Reading the interface of a minibinder against an HMA domain-containing protein

The target, a eukaryotic HMA domain-containing protein: MGHAAPTERATIVLKVRNLTESDRESLPRALMNLEGVCNAAVDVLSGVVRVDGAASDSELLRALSALGKQAVVVTHTRGAGGAAARPPSSSAAMRAKLFLRLLKRNANCCS

The starting binder, 84 residues long: PPPAEDPPLSPRQERLIRLIAILFGLSVDTVRRQVRRYQASPRQLLRVLKQGIESPEIPEEQIQAVKRRLVEDGDDDIYFYLFN

Here is the predicted structure of the unmutated complex.
Amino acid sequence: MGHAAPTERATIVLKVRNLTESDRESLPRALMNLEGVCNAAVDVLSGVVRVDGAASDSELLRALSALGKQAVVVTHTRGAGGAAARPPSSSAAMRAKLFLRLLKRNANCCS
Amino acid sequence: PPPAEDPPLSPRQERLIRLIAILFGLSVDTVRRQVRRYQASPRQLLRVLKQGIESPEIPEEQIQAVKRRLVEDGDDDIYFYLFN
């Protein structure tokens, strides 16, 4: 028995402001109405919404905005994580230098 | 000369120091030392975080680690400032 590996499927985690207990049931239903959404779960206590499916970040944000919810994407995990996901290397020394440059820039601008 | 008795950093400064350590891949102690040296305010530390997130030198993995930590800590205001 073969299994259908999800292609283009993604798990998108969003942080949503002002979730209420009524959103626990109604928000997953509204998200499931979107084309390509396979599962939606809401954690009201943490304010986190998890969506599995083929919906894009922008489509999800627009849908949540239409429901009056402020949201941002926390993570976007694609099913076929990339062998090409590694960015050009930056050494710890380079990142320390960047941090110090930014810190000096921002701390010294008011003095 | 540096002050002999540094005041304690605020809880907000300490939280931002931990986020900066995650974003830049530095030890918390290294970041804290520099924050004390420059006496950076929480607002200045937020700007450092935001500018670092926009910098190409920072791997996406580290940006995601910052997001995860903010969710775990429940820091909605910081999250929306940095990523909205």
């Amino acid at each position: 028995m073969g299994h259908a590996a999800p292609t283009e499927r993604a798990t998108i985690v969003l942080k949503v402001r002002n979730l209420t207990e009524s959103d626990r049931e109604s928000l997953p239903r509204a998200l499931m109405n979107l084309e390509g959404v396979c599962n939606a779960a809401v954690d009201v206590l943490s304010g986190v919404v998890r969506v599995d499916g083929a919906a894009s970040d922008s489509e999800l944000l627009r849908a949540l905005s239409a429901l009056g919810k402020q949201a941002v994407v926390v993570t976007h995990t694609r099913g076929a994580g990339g062998a090409a996901a590694r960015p050009p290397s930056s050494s710890a020394a380079m990142r320390a230098k960047l941090f110090l440059r930014l810190l000096k820039r921002n701390a010294n601008c008011c003095s | 000369p540096p002050p002999a008795e540094d005041p304690p950093l605020s809880p907000r400064q300490e939280r931002l120091i931990r986020l900066i350590a995650i974003l830049f891949g530095l030890s918390v102690d290294t970041v804290r030392r520099q924050v004390r040296r420059y006496q950076a305010s929480p607002r200045q530390l937020l700007r450092v975080l935001k500018q670092g997130i926009e910098s190409p030198e920072i791997p996406e993995e580290q940006i995601q680690a910052v997001k995860r930590r903010l969710v775990e800590d429940g820091d909605d205001d910081i999250y929306f400032y940095l990523f909205n």

The site had two main parts. A target helix presented L98, F99, L102, L103 and N106 to the binder's first three helices. A patch of target strands and loops, including K15, R17 and V72 to V74, faced the binder's fourth and fifth helices. All structures and effects here came from prediction, and real binding may differ. Every swap was made in the binder, starting from the best design so far.

Here is what R47N, G52R, E57R and Q64I together did to the binder: they lowered its predicted affinity. Binder R47 had rested on target N106, and E57 had hydrogen-bonded to target S90 through the backbone. The design could not be placed reliably, so no new contacts could be read and no single swap blamed.

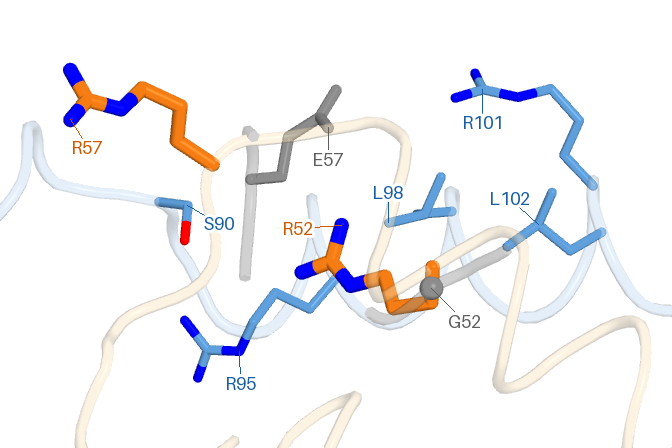
E57R and G52R, overlaid on the earlier pose near target S90, R95, L98 and L102, with old side chains gray, new ones orange and target residues blue. In every panel, a dashed line is a polar contact in that particular model; the discussion ignores those that don't recur across predictions.

N84Y was predicted to be probably indistinguishable from the best design so far. At the binder's last position, asparagine had only grazed target V72, whereas tyrosine packed against it. That contact apparently added little, and the swap was not kept.

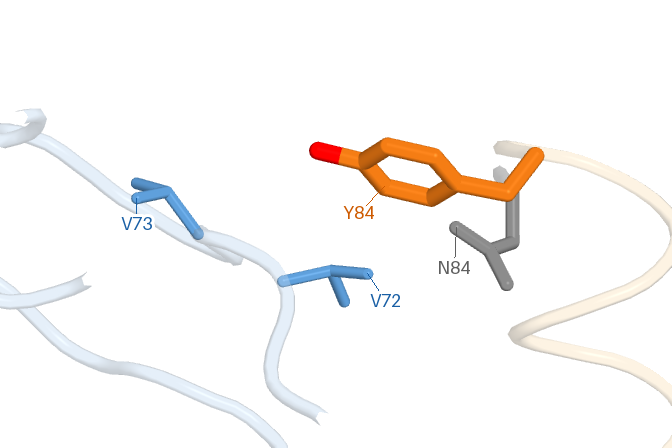
N84Y beside target V72 and V73.

Binding was examined for Y79F, and the predicted result was a large gain. In binder helix 5, tyrosine had packed on target V72 and V74 and hydrogen-bonded to the backbone of V73. Phenylalanine gave up that bond, kept both valines and reached target K15, while binder N84 settled against target Q70. A hydroxyl pays for leaving water, so removing it may have let the ring sit more favorably on this greasy patch. Y79F was carried forward.

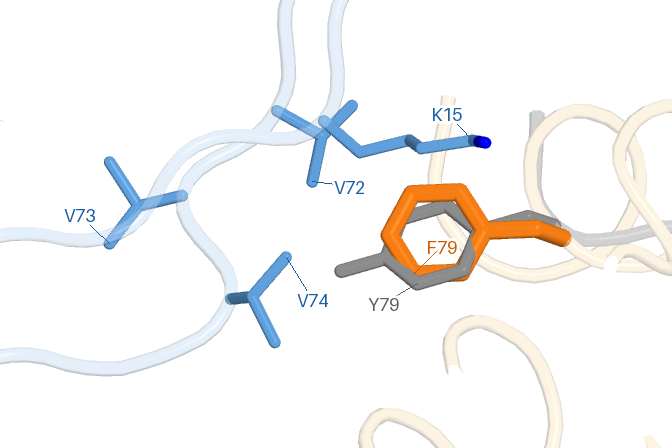
Y79F among target K15, V72, V73 and V74.

The combination of F24Y, A40W, Q44F and F79D sharply lowered predicted affinity. Binder F24 had lain against target L98, F99 and L102, and Q44 had hydrogen-bonded to the backbone of target N106. No trustworthy pose emerged. Putting a charge where F79 had covered target valines was one plausible cost among several.

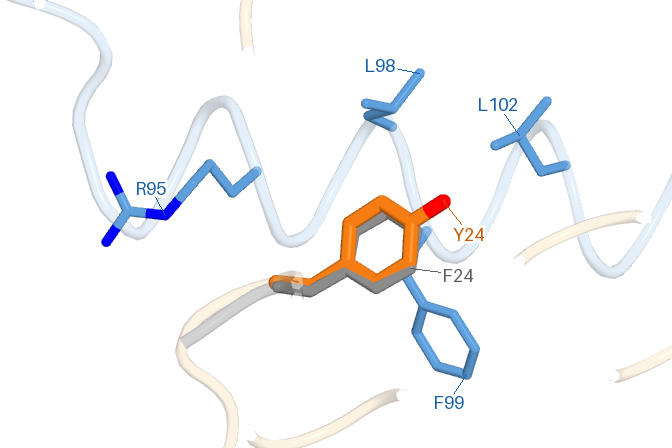
F24Y, overlaid on the earlier pose near target R95, L98, F99 and L102.

D76Y was modelled as probably looser than the best design so far. In binder helix 5, aspartate had formed a salt bridge with target K15. Tyrosine packed on target K15 and V48 but could not pair with the charge, and binder F79, F80 and N84 each lost some packing. The acid may have held the lysine, and the helix beside it, in a useful position.

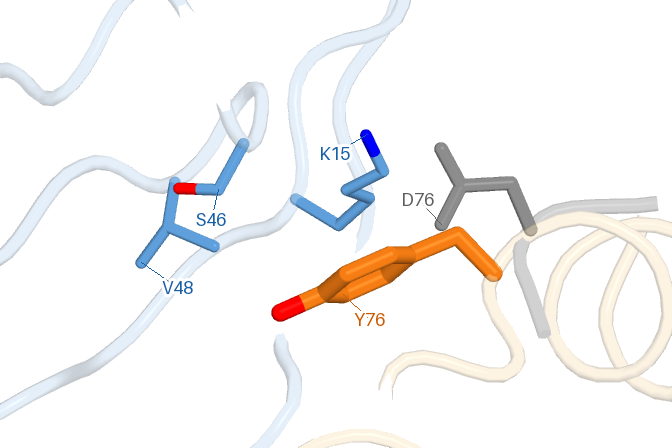
D76Y near target K15, S46 and V48.

For V48L, the computed result was parity with the best design so far. Leucine in binder helix 3 kept valine's contacts with target F99, L102 and L103 but lost N106, and binder N84 slipped off target Q70. The hydrophobic face seemed to accept either side chain, and valine stayed.

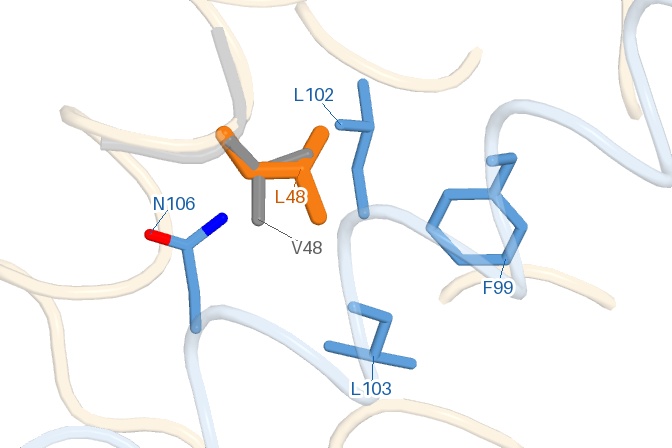
V48L against target F99, L102, L103 and N106.

Here is what I20Y, K67W, F80L and F83L did: they greatly reduced predicted affinity. Binder I20 had touched target F99, K67 had hydrogen-bonded to the backbone of target V73, and F80 had spread over target K15, V16, R17, Q70 and V72. Both parts of the site were altered at once, and the pose was too uncertain to say which mattered.

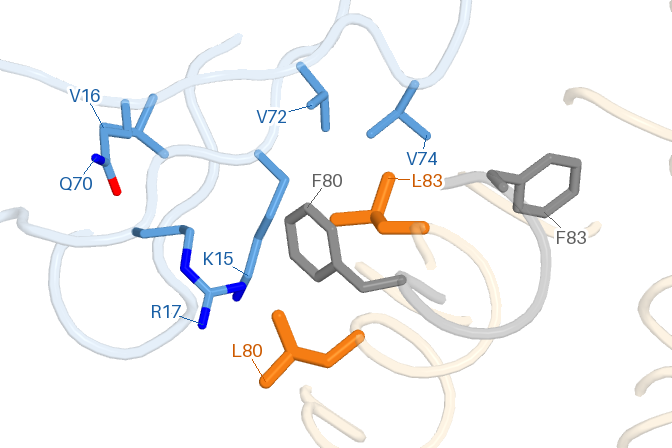
F80L and F83L near target K15, V16, R17, Q70 and V72.

P59A was expected to bind about as tightly as the best design so far. This binder loop proline had only brushed target S90 and R95, and alanine made no lasting contact. There was apparently little to lose, and proline was retained.

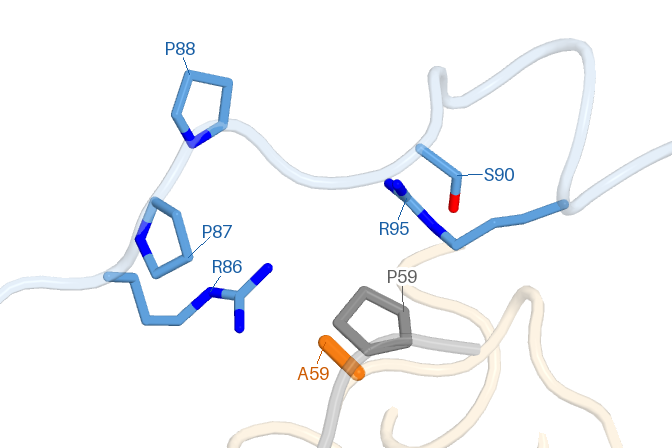
P59A near target R86, P87, P88, S90 and R95.

Binding was examined again for N84Y, now alongside F79, and the predicted result was a gain. Asparagine already touched target Q70 and V72 in this background, and tyrosine touched the same residues, so the contacts alone did not explain the improvement. The broader ring may have covered them better once Y79F had adjusted the fit. N84Y was carried forward, showing that a swap's value can depend on its neighbors.

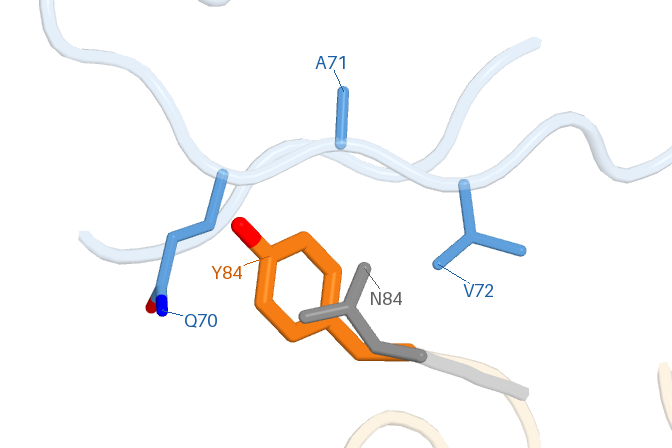
N84Y beside target Q70, A71 and V72.

Together, Y38K, S55T, K67R and F80Y lowered predicted affinity steeply. In binder helix 2, Y38 had contacted target L103, K104, A107 and C109, while lysine kept only L103. Tyrosine at binder position 80 held target K15 and R17 but lost V16, A71 and V72. Binder R67 preserved the lysine's contacts and T55 packed on target L98, which binder E57 left. New contacts from binder Y84 to target K15 and R17 evidently did not compensate.

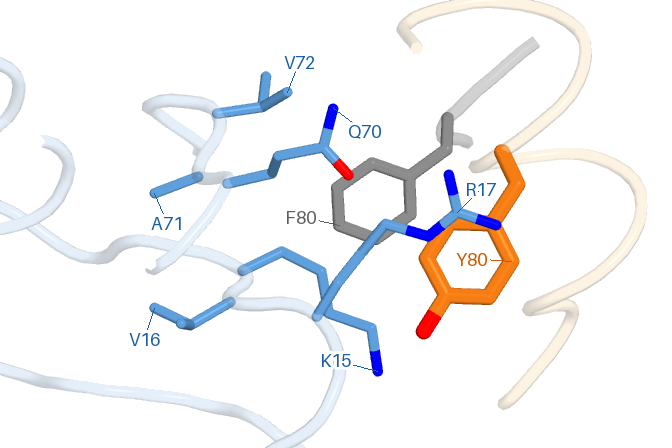
F80Y among target K15, V16, R17, Q70, A71 and V72.

The design with Y38N, P59D, Q64R and R68L was predicted to be probably tighter than the best design so far. Binder D59 gained a hydrogen bond to target S89. In helix 4, R64 packed on target T75, which glutamine had only skimmed, and L68 covered target V74 and T75, where arginine had made no stable contact. Leucine plausibly suited these small, branched side chains. Binder N38 kept only target L103, so the tyrosine's wider reach was dispensable in this combination. All four swaps were carried forward, though none could be credited alone.

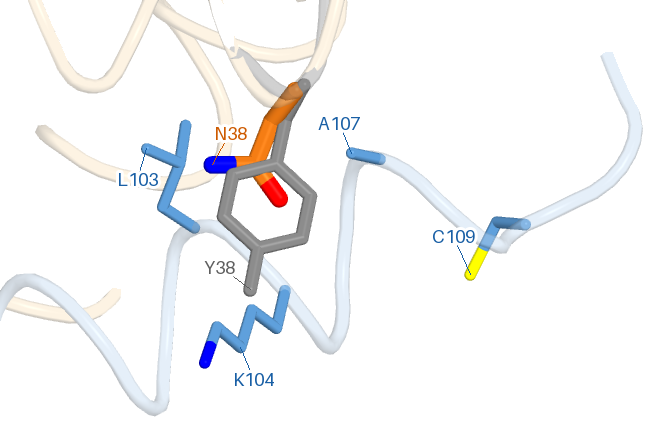
Y38N near target L103, K104, A107 and C109.

For G52I, the modelled result was a loss of binding strength. Glycine in binder helix 3 had barely reached target L102, while isoleucine packed on both L98 and L102. However, binder E57 lost its hold on target S90 and L98, and I58 lost target R95. The added bulk seemed to displace the neighboring loop, costing more than it supplied.

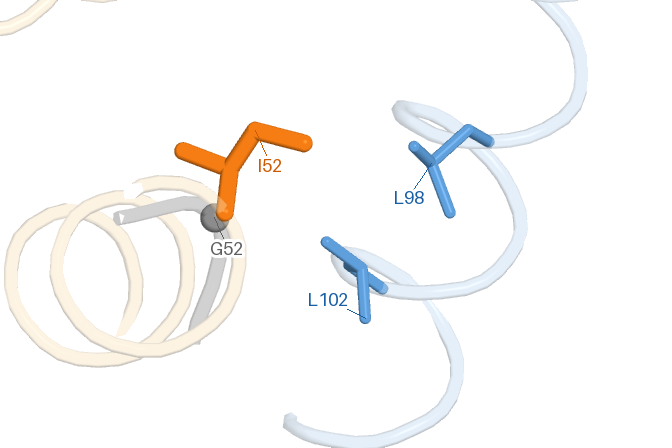
G52I against target L98 and L102.

Here is what Q51E did to the binder: it left predicted affinity about the same. Glutamate in helix 3 kept glutamine's packing on target L102 and hydrogen bond to N106, and added a salt bridge with target R105. Such pairs often repay little more than the cost of shedding water, which may explain the tie. Glutamine stayed.

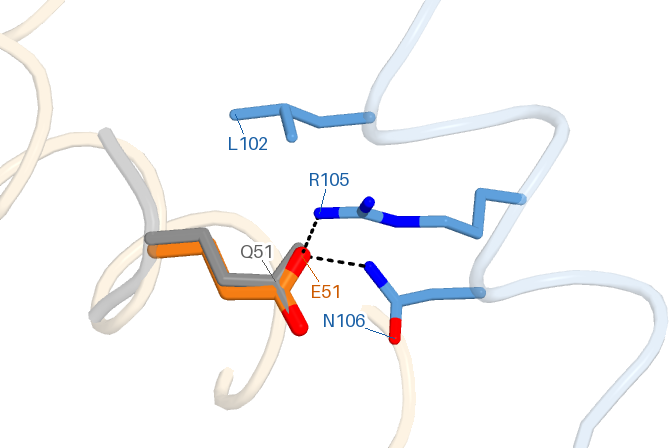
Q51E with target L102, R105 and N106.

The set R64E, K67R, L68E and Y84N was predicted to be far looser than the best design so far. None of the new residues held a steady contact. Binder helix 4 lost its packing on target V74 and T75 and its hydrogen bond to V73, while the binder's end let go of target Q70 and V72. Glutamates probably suited this partly nonpolar edge poorly, although their share was not isolated.

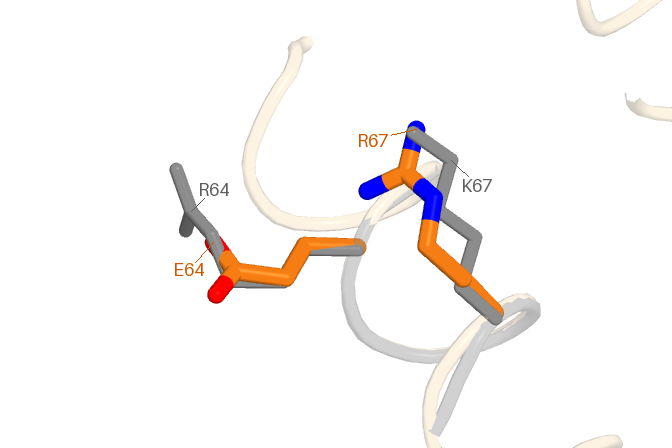
K67R and R64E, with the old binder overlaid on the new pose and no target residue near enough to draw.

Binding was examined for F83L, and the predicted result was parity. Phenylalanine in binder helix 5 had packed on target V72, which leucine scarcely reached. That contact appeared to be peripheral, and the swap was not adopted.

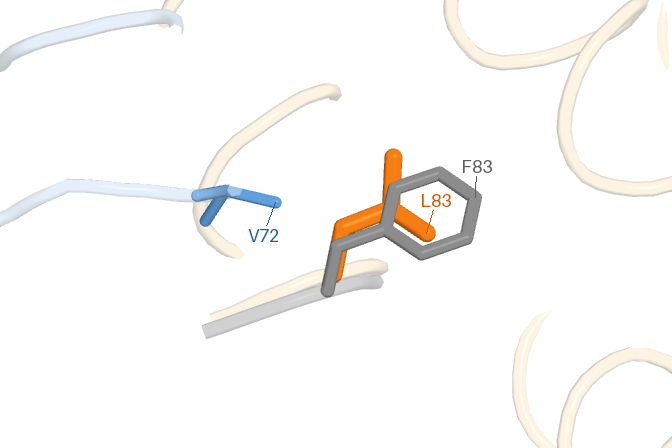
F83L beside target V72.

R43Q, Q44D, V48A and F80N together lowered predicted affinity severely. Binder position 43 had little contact to lose, but D44 lacked glutamine's hydrogen bond to target N106, and A48 left target F99 and L103. Binder N80 only grazed target R17, where phenylalanine had spanned K15, V16, R17 and V72. Smaller side chains probably left both surfaces underfilled, despite new contacts from binder A40 and Y84.

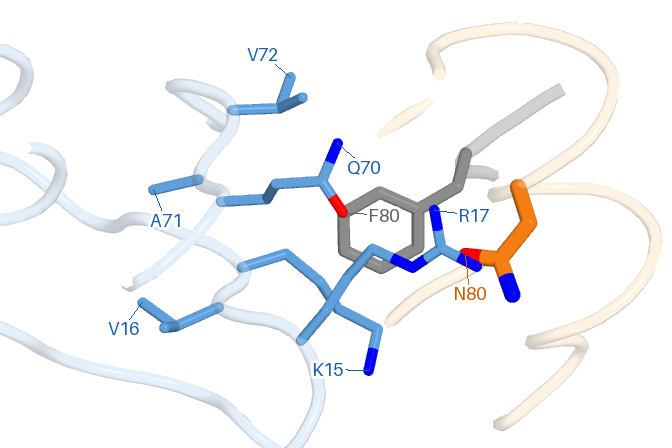
F80N near target K15, V16, R17, Q70, A71 and V72.

The design with A40L, K67E, F80Y and F83W was expected to be much looser than the best design so far. It yielded no dependable pose. A glutamate side chain could not replace binder K67 as a donor to the target V73 backbone, and the larger rings may have crowded helix 5, but both explanations remained conjecture.

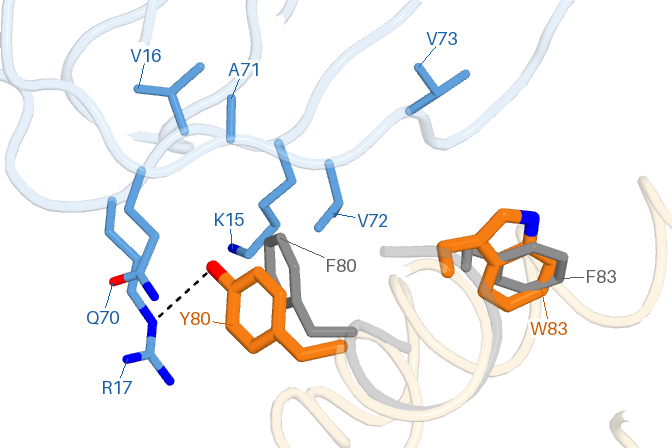
F80Y and F83W near target K15, V16, R17, Q70, V72 and V73.

For I20M, N38Y, K67R and Y84N, the computed result was a large loss of affinity. Binder Y38 regained target K104 and A107, and R67 hydrogen-bonded to the backbone of target V73 and V74. But binder M20 barely met target F99, binder V48 lost it, and N84 retained only a glancing touch on target Q70. Weaker coverage of target F99 and V72 may have outweighed the additions.

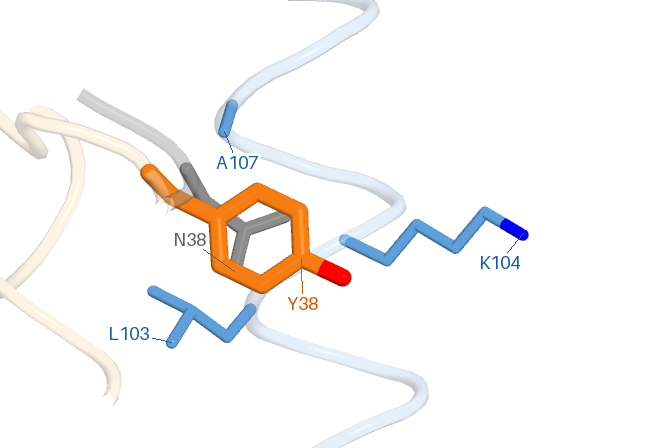
N38Y beside target L103, K104 and A107.

The best design overall carried Y38N, P59D, Q64R, R68L, Y79F and N84Y. It was predicted to bind far better than the start, with a confidently modelled interface.

Its sequence: PPPAEDPPLSPRQERLIRLIAILFGLSVDTVRRQVRRNQASPRQLLRVLKQGIESPEIDEEQIRAVKLRLVEDGDDDIFFYLFY

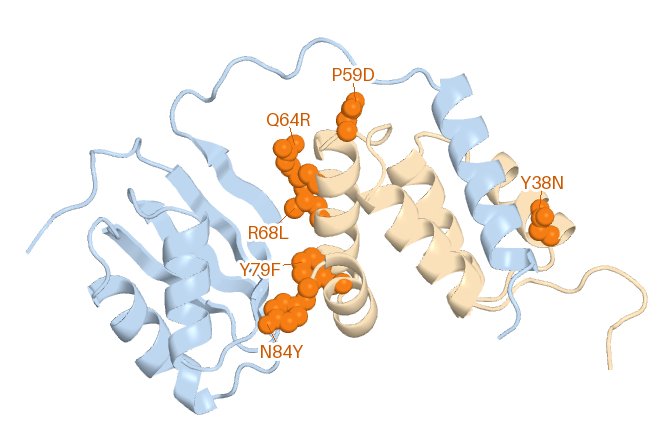
The final complex, with the target pale blue, the binder pale orange and side chains that differ from the start shown as orange spheres.

The predictions favored a binder that covered both parts of the site. On the target helix, L98, F99, L102 and L103 were met by hydrophobic binder residues I20, F24, L26, V31 and V48, with leucine also tolerated at 48. Binder Q44 and Q51 supplied hydrogen bonds to target N106. Glycine was preferred to isoleucine at binder position 52, apparently leaving room for the loop at E57 and I58.

On the target strands, the clearest preferences were at binder positions 79, 76 and 84: phenylalanine over tyrosine against target V72 and V74, an acid to pair with target K15, and, with F79 present, a tyrosine over target Q70 and V72. Binder F80, K67, L68, R64 and D59 also belonged to the favored interface, although they were only ever changed in groups. The predictions argued against bulk at binder position 52 and loss of the charge at 76 and, less directly, against replacing F80, shrinking V48 or putting acids against target V72 to T75. An extra contact was no guarantee of a predicted gain, especially when neighboring residues lost theirs.